# Tuning a minibinder against a haloacid dehalogenase-like protein

Our target is a haloacid dehalogenase-like hydrolase domain protein from Candidatus Woesebacteria.

Target sequence: MIKFVYFDIGGVVVKDFSGNDKWGNFKKLIGVEQEFDKKFDKLYDKYEDEDLNLTREVDSLIPILSEKFKIQFPPDFSLLTYYVDYFQPSTSLWPVITEIKRTSKVGLLTNMYVGMLDLIRDRNLLPSIDWDVVIDSSKVDLQKPDPKIYLLAQKLSGVENGEILFVDNSKKNIDAAKNLGWTIFYFGSSDYEKSSSNLLEFYRNLPL

Starting binder: SEIIARAVRNNMLDVLASKRREYKRNRRDPEDSALLARIPAPAELDRLPDEEIVERILREAGVDEGKLEQFRRLGRLAAE

Backbone model:
Amino acid sequence: MIKFVYFDIGGVVVKDFSGNDKWGNFKKLIGVEQEFDKKFDKLYDKYEDEDLNLTREVDSLIPILSEKFKIQFPPDFSLLTYYVDYFQPSTSLWPVITEIKRTSKVGLLTNMYVGMLDLIRDRNLLPSIDWDVVIDSSKVDLQKPDPKIYLLAQKLSGVENGEILFVDNSKKNIDAAKNLGWTIFYFGSSDYEKSSSNLLEFYRNLPL
Amino acid sequence: SEIIARAVRNNMLDVLASKRREYKRNRRDPEDSALLARIPAPAELDRLPDEEIVERILREAGVDEGKLEQFRRLGRLAAE
Repeated sequence: MIKFVYFDIGGVVVKDFSGNDKWGNFKKLIGVEQEFDKKFDKLYDKYEDEDLNLTREVDSLIPILSEKFKIQFPPDFSLLTYYVDYFQPSTSLWPVITEIKRTSKVGLLTNMYVGMLDLIRDRNLLPSIDWDVVIDSSKVDLQKPDPKIYLLAQKLSGVENGEILFVDNSKKNIDAAKNLGWTIFYFGSSDYEKSSSNLLEFYRNLPL
Repeated sequence: SEIIARAVRNNMLDVLASKRREYKRNRRDPEDSALLARIPAPAELDRLPDEEIVERILREAGVDEGKLEQFRRLGRLAAE
């Protein structure tokens, strides 16, 4: 019986750059030439895997990316602010979370850049929900899909692994939770309305 | 353990930040304005050294006793 549901934020509770063309458009906007497209993503992904979701401030990449790819960022440009200014509330999902909270505890389990969650809250991009647990990778120095962040989340939930449902849009993050015996739901960020509907149906059909 | 203790503290501070935002949005309400005044600014919250002080601030911010007991239970877990 599910007693606790953990939600990812990016591409689930908040519409980010997942499942759309905003990342490609961002790279064109800042001047990443076609020939460097894959090299840019490879370098950026390296930092994401290492410490962007831990201790490195994302704006510290500005001089690195500028030098490596000959990009001229505007004065006072902030990658952090730019990303969050393009986020939108995932409004189709928010009532589903409210419904789930009637019968389960709910929490957030999210990989975030330093300061990103605070900015998301300041932009009113989260539902007005009393979350039972919030786990932000940048504040615990652990990130998905490292098993350690899931074990921390399970401990703080106060329930057993078979009693947890995890909702995330990343295959790697889903597989890591599944390997620990969590129930999983892969959220499709290319169609938030359909994924929200499917999640509610999935939840209602879980064994009692 | 130190990671569990840090996560519990982070969750306590997140609740305070959430209450602060709520009361700030409703600051024309005299009760919410008074509650807002009891919550330190975010930079001051990060510097608080003692969970007893954080728990007192949570209580003064109107966090219900059930939530406070949940944090106490998690704190005991962190001490193991």

Every structure and outcome here is a computer prediction, with nothing measured at the bench.

## 1. L77W

We begin with the binder's Leu77, which rests against the target's Lys155. Tryptophan brings a predicted loss. The model can no longer place the binder reliably, perhaps because the double ring is too bulky here.

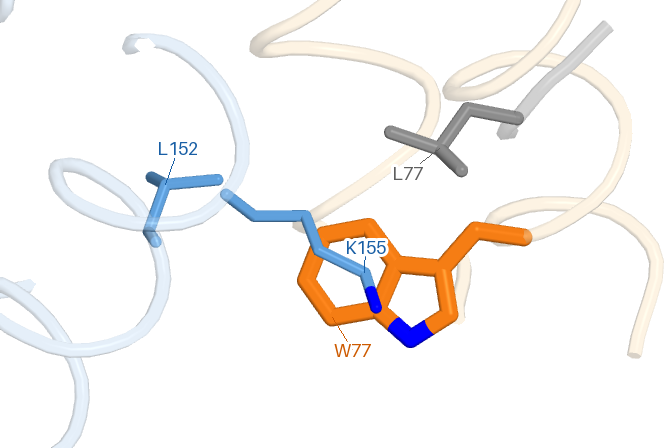
L77W near Lys155, with the old side chain in gray, the new one in orange and target residues in blue. In every panel, a dashed line is a polar contact in that particular model; the text goes by what most predictions agree on, which may be fewer bonds.

## 2. D50S

The binder's Asp50 lies in a loop, with no lasting hold on the target. This replacement is a predicted gain and becomes the incumbent, our best design so far. Ser50 makes no steady contact either, but binder Arg25 and Gln70 gain hydrogen bonds to target Asn124 and the Asp132 backbone. Any effect is presumably indirect.

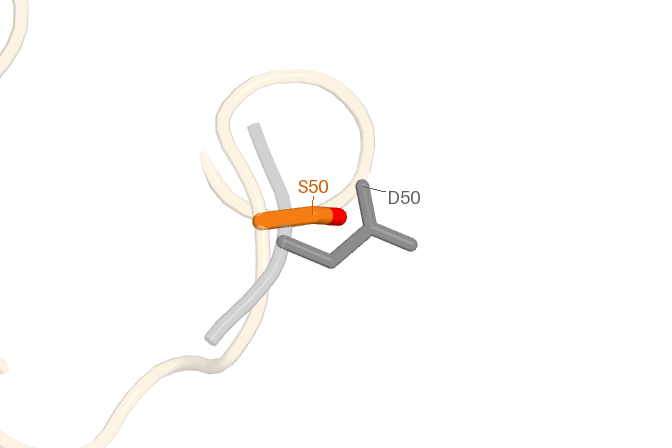
D50S, with no target residue close enough to draw.

## 3. A41E

Ala41 is another binder loop residue away from the interface. With glutamate, the prediction is essentially unchanged, so we keep alanine. The new charge finds no partner on the target, and losing the Arg25 hydrogen bond seems to cost little.

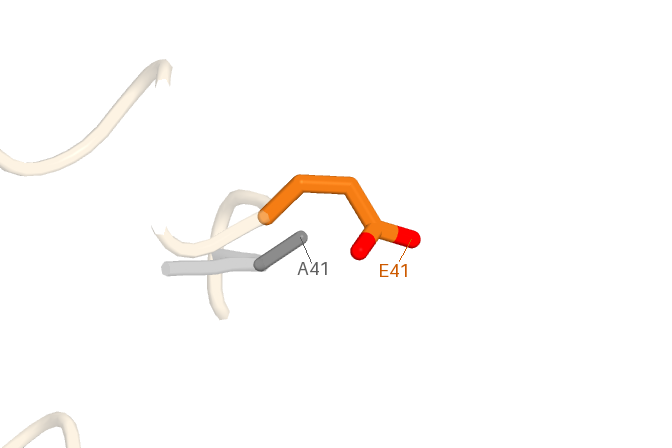
A41E, with no target residue within drawing range.

## 4. R73L

In binder helix 5, Arg73 just grazes the target's Leu156 and Gly158. Leucine gives a predicted loss. The shorter side chain loses even that touch, though such faint contacts hardly explain the result.

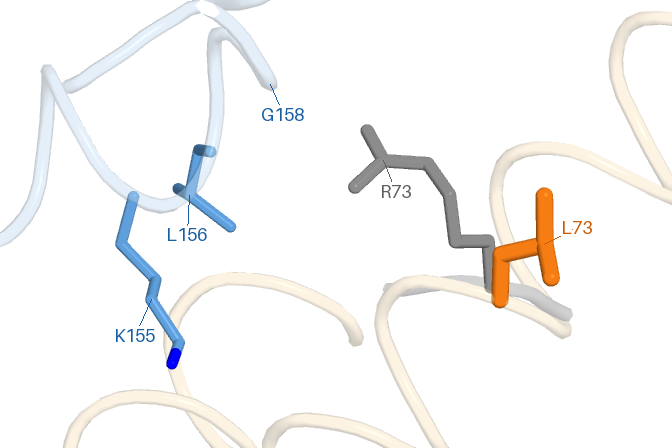
R73L beside target Lys155, Leu156 and Gly158.

## 5. L74K

Next door, the binder's Leu74 leans on target Leu156. The predicted loss is large. No dependable binding arrangement emerges, plausibly because a charge is costly against this greasy surface.

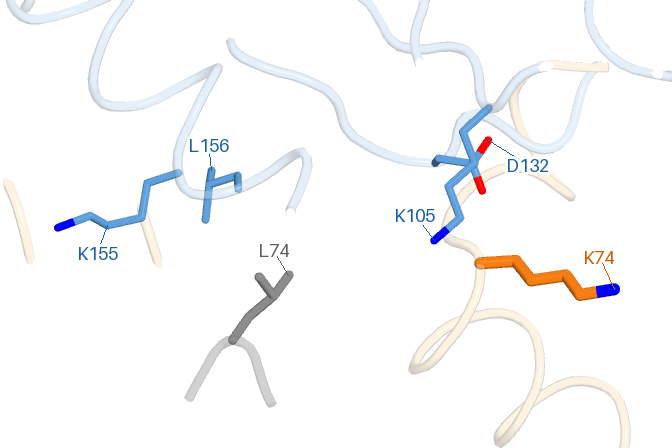
L74K laid onto the earlier design's pose, near target Lys105, Asp132, Lys155 and Leu156.

## 6. I3F

Now to binder helix 1, where Ile3 nestles against the target's Leu142 and Leu152. We get a predicted loss. Phenylalanine keeps Leu142 but lets go of Leu152, suggesting that a flat ring fits this patch poorly.

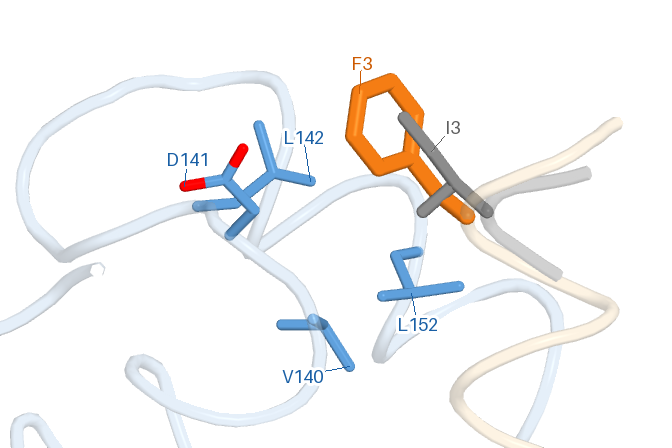
I3F among target Val140, Asp141, Leu142 and Leu152.

## 7. I3V

The same isoleucine, bridging those target leucines, now becomes a smaller residue. The prediction holds level, and Ile3 stays. Valine only brushes the target's Val140, Leu142 and Leu152, so a compact branched side chain apparently suffices.

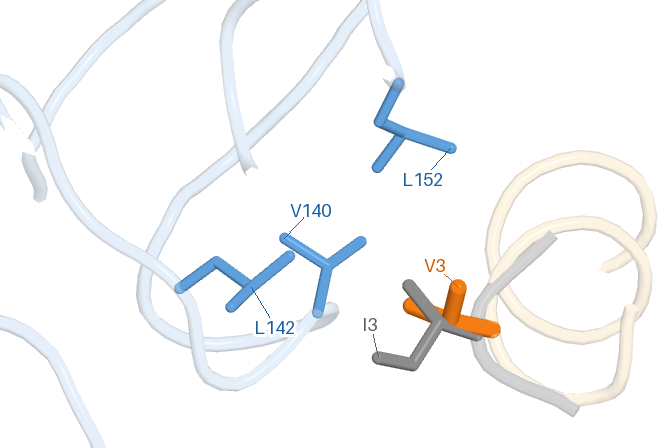
I3V with target Val140, Leu142 and Leu152.

## 8. R21I

The binder's Arg21 lies along the target's Arg121, bringing like charges together. Isoleucine is predicted to make little difference and is not kept. It preserves the contact without the repulsion, but the Gln70 hydrogen bond disappears, so the effects may cancel.

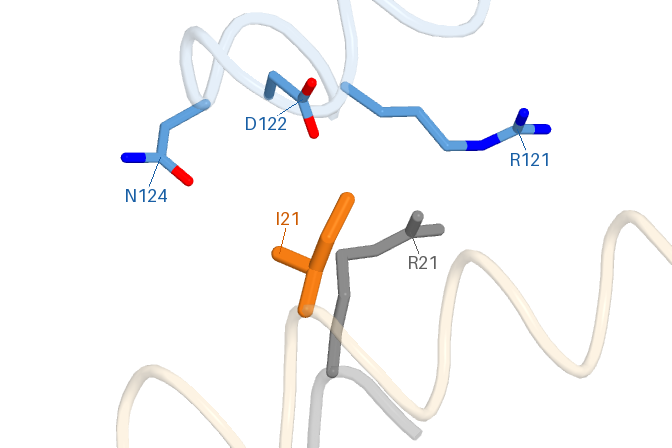
R21I near target Arg121, Asp122 and Asn124.

## 9. N11V

Binder Asn11 sits against the target's Val133 and Val134, hydrogen bonding to the Val134 backbone. Here comes a large predicted loss. The model finds no convincing placement for the binder. Valine might seem to suit those neighbors, but its side chain cannot hydrogen bond, which likely removes an anchor.

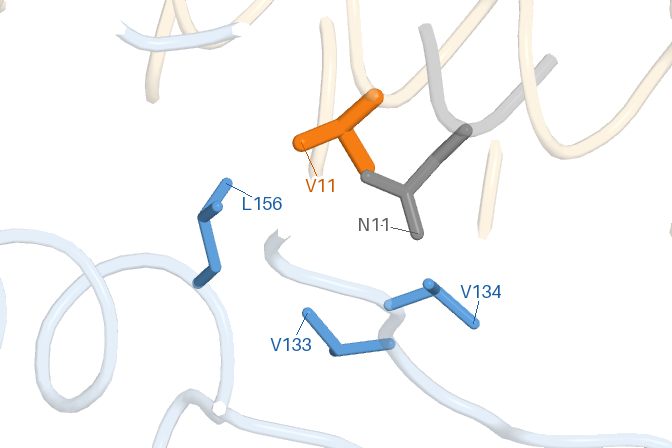
N11V facing target Val133, Val134 and Leu156.

## 10. Q70H

In the incumbent, Gln70 hydrogen bonds to the backbone of target Asp132. Histidine delivers a predicted gain, and we carry it forward. It keeps the bond and also settles against Asp132, while binder Lys67 nestles against target Asp130. A polar ring probably helps by supplying both bonding and surface contact.

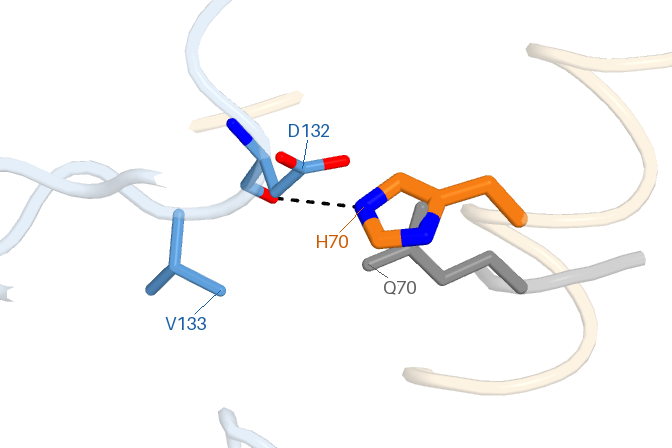
Q70H beside target Asp132 and Val133.

## 11. R21Y

We return to binder Arg21, still alongside target Arg121. Tyrosine produces a large predicted loss. Yet it touches the target's Asp118, Arg121 and Asp122 and hydrogen bonds to the Asp118 backbone. Binder Asp14 does lose its close fit against Arg121, so the ring may disturb its neighbor. More contacts need not mean a better design.

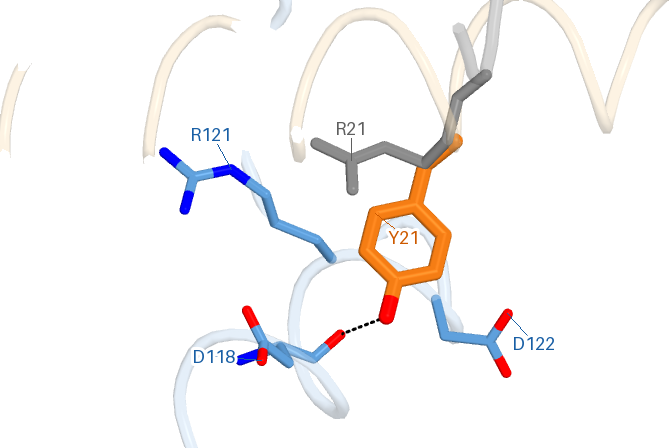
R21Y with target Asp118, Arg121 and Asp122.

## 12. L77F

The binder's Leu77 now touches target Lys155 and Leu156. Phenylalanine scores neither a predicted gain nor a loss, and leucine remains. The ring keeps those contacts and reaches target Gly158. Recalling tryptophan, we can infer that there is room for a single ring but perhaps no more.

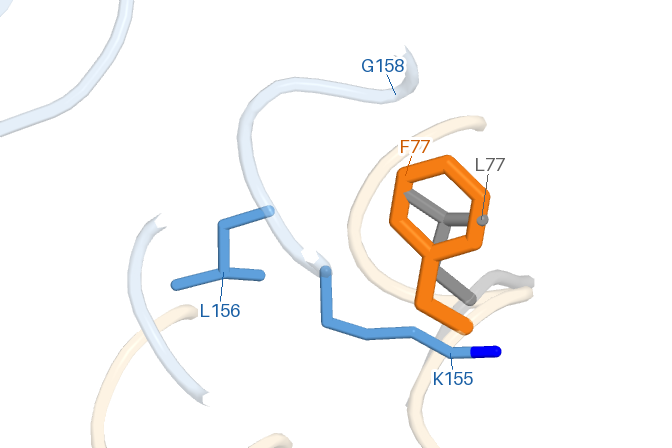
L77F against target Lys155, Leu156 and Gly158.

## 13. I4E

Binder Ile4 lies against the target's Leu152 and Lys155. The result is a predicted gain, giving us a new incumbent. Glutamate retains both contacts and adds a salt bridge to Lys155, the likely source of the benefit. Nearby, binder Val8 meets target Leu156 as binder Leu74 slips off it.

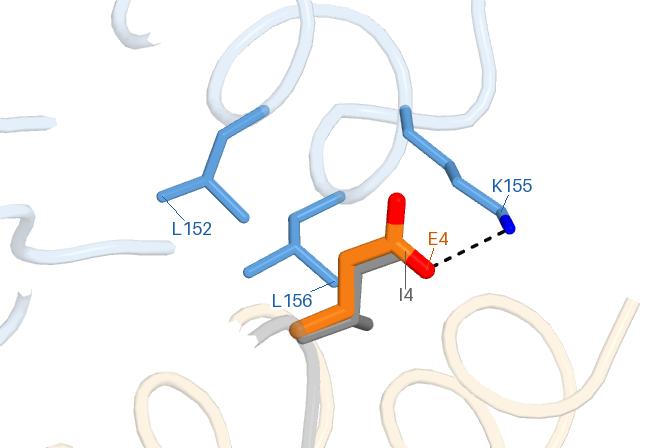
I4E with target Leu152, Lys155 and Leu156.

## 14. E80D

At the binder's tail, Glu80 hydrogen bonds through its backbone to target Lys155. Shortening it leaves the prediction about where it was, so glutamate stays. Aspartate only skims the lysine, which suggests that this bond contributes little.

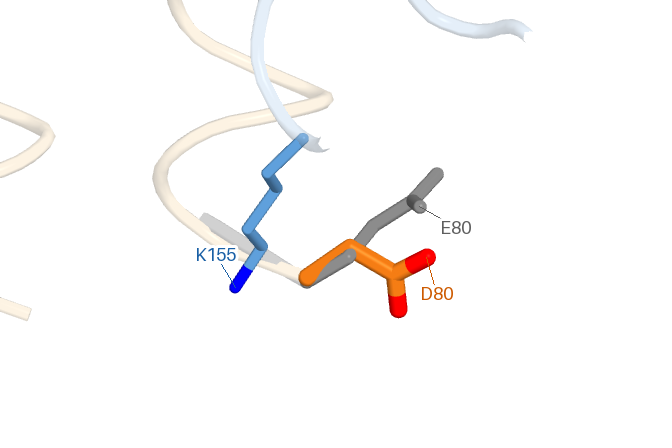
E80D near target Lys155.

## 15. H70F

The binder's His70 both touches target Asp132 and bonds to its backbone. With phenylalanine, we see a large predicted loss. The ring contacts target Lys105 and Val133 instead, while binder Ile3 and Val8 lose their leucine partners. Glutamine and histidine can both make the hydrogen bond, so its absence probably lets the binder shift.

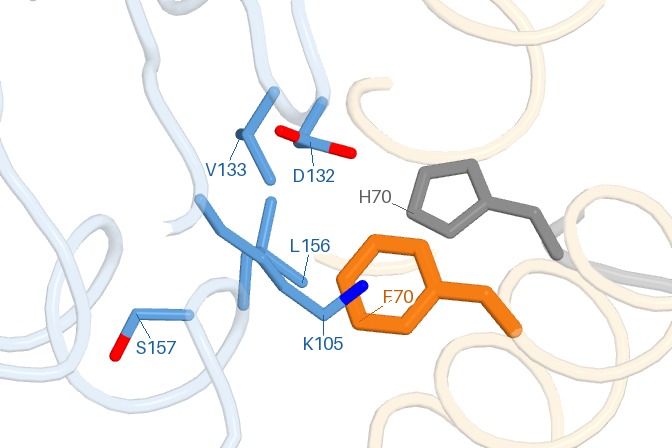
H70F among target Lys105, Asp132, Val133, Leu156 and Ser157.

## 16. A78L

Binder Ala78, in helix 5, makes only glancing contact with target Lys155 and Leu156. A large predicted loss follows. Leucine presses against both, but binder Ile3 and Val8 again come away from the target's leucines. The added bulk may lever helix 1 out of place.

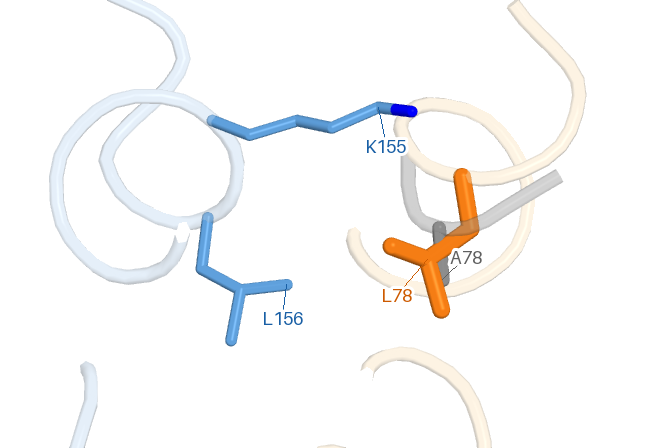
A78L beside target Lys155 and Leu156.

## 17. L77Q

In the incumbent, Leu77 covers the target's Leu156 and Gly158. Glutamine comes out as a predicted loss. It merely brushes the target from Lys155 to Gly158. Since leucine and phenylalanine both serve, this spot seems to prefer a moderately sized hydrophobic group.

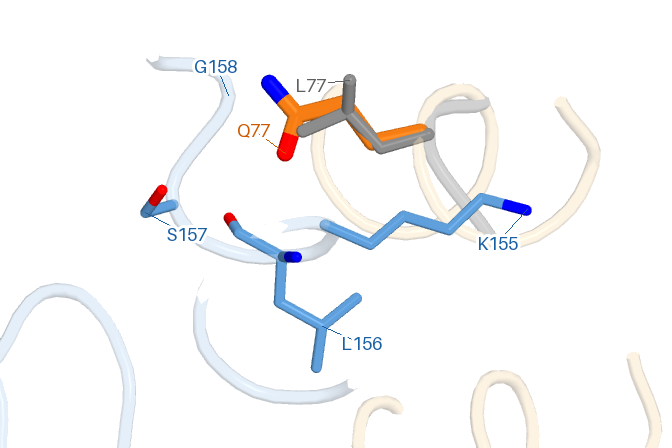
L77Q along target Lys155, Leu156, Ser157 and Gly158.

## What this target wants

The best design carries I4E + D50S + Q70H. It is a large predicted gain over the start, with a confidently modelled interface.

Final binder: SEIEARAVRNNMLDVLASKRREYKRNRRDPEDSALLARIPAPAELDRLPSEEIVERILREAGVDEGKLEHFRRLGRLAAE

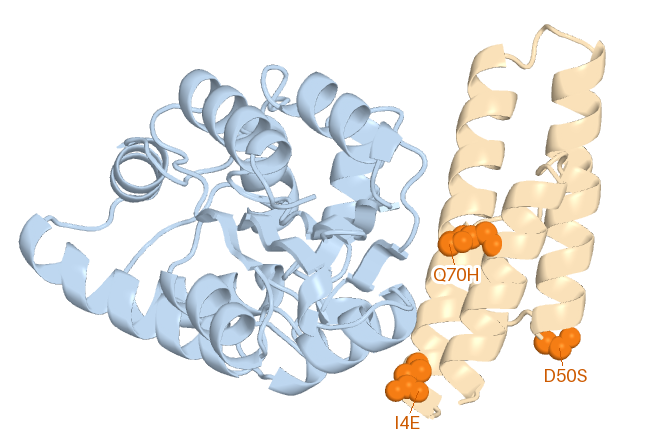
The final complex, with the target in pale blue, the binder in pale orange and the changed side chains as orange spheres.

Binder helices 1 and 5 carry the interface. Against the target's Leu142, Leu152 and Leu156, the predictions favor modest hydrophobic side chains: isoleucine or valine at binder position 3, leucine at 74, and leucine or phenylalanine at 77. Binder Ala7 and Val8 also cover this patch, though neither was varied.

Where the target offers its backbone, they favor hydrogen bonding partners, with binder Asn11 at Val134 and His70 at Asp132. At the patch's edge, they favor binder Glu4 paired with target Lys155. Binder Asp14 and Lys67 form untested salt bridges to target Arg121 and Asp130. Ser50 and Arg73 are worth keeping too, for reasons the contacts leave unclear.

Finally, the predictions argue against aromatic rings at binder positions 3 and 21, tryptophan or glutamine at 77, extra bulk at 78, a positive charge at 74, and purely hydrophobic side chains at 11 and 70.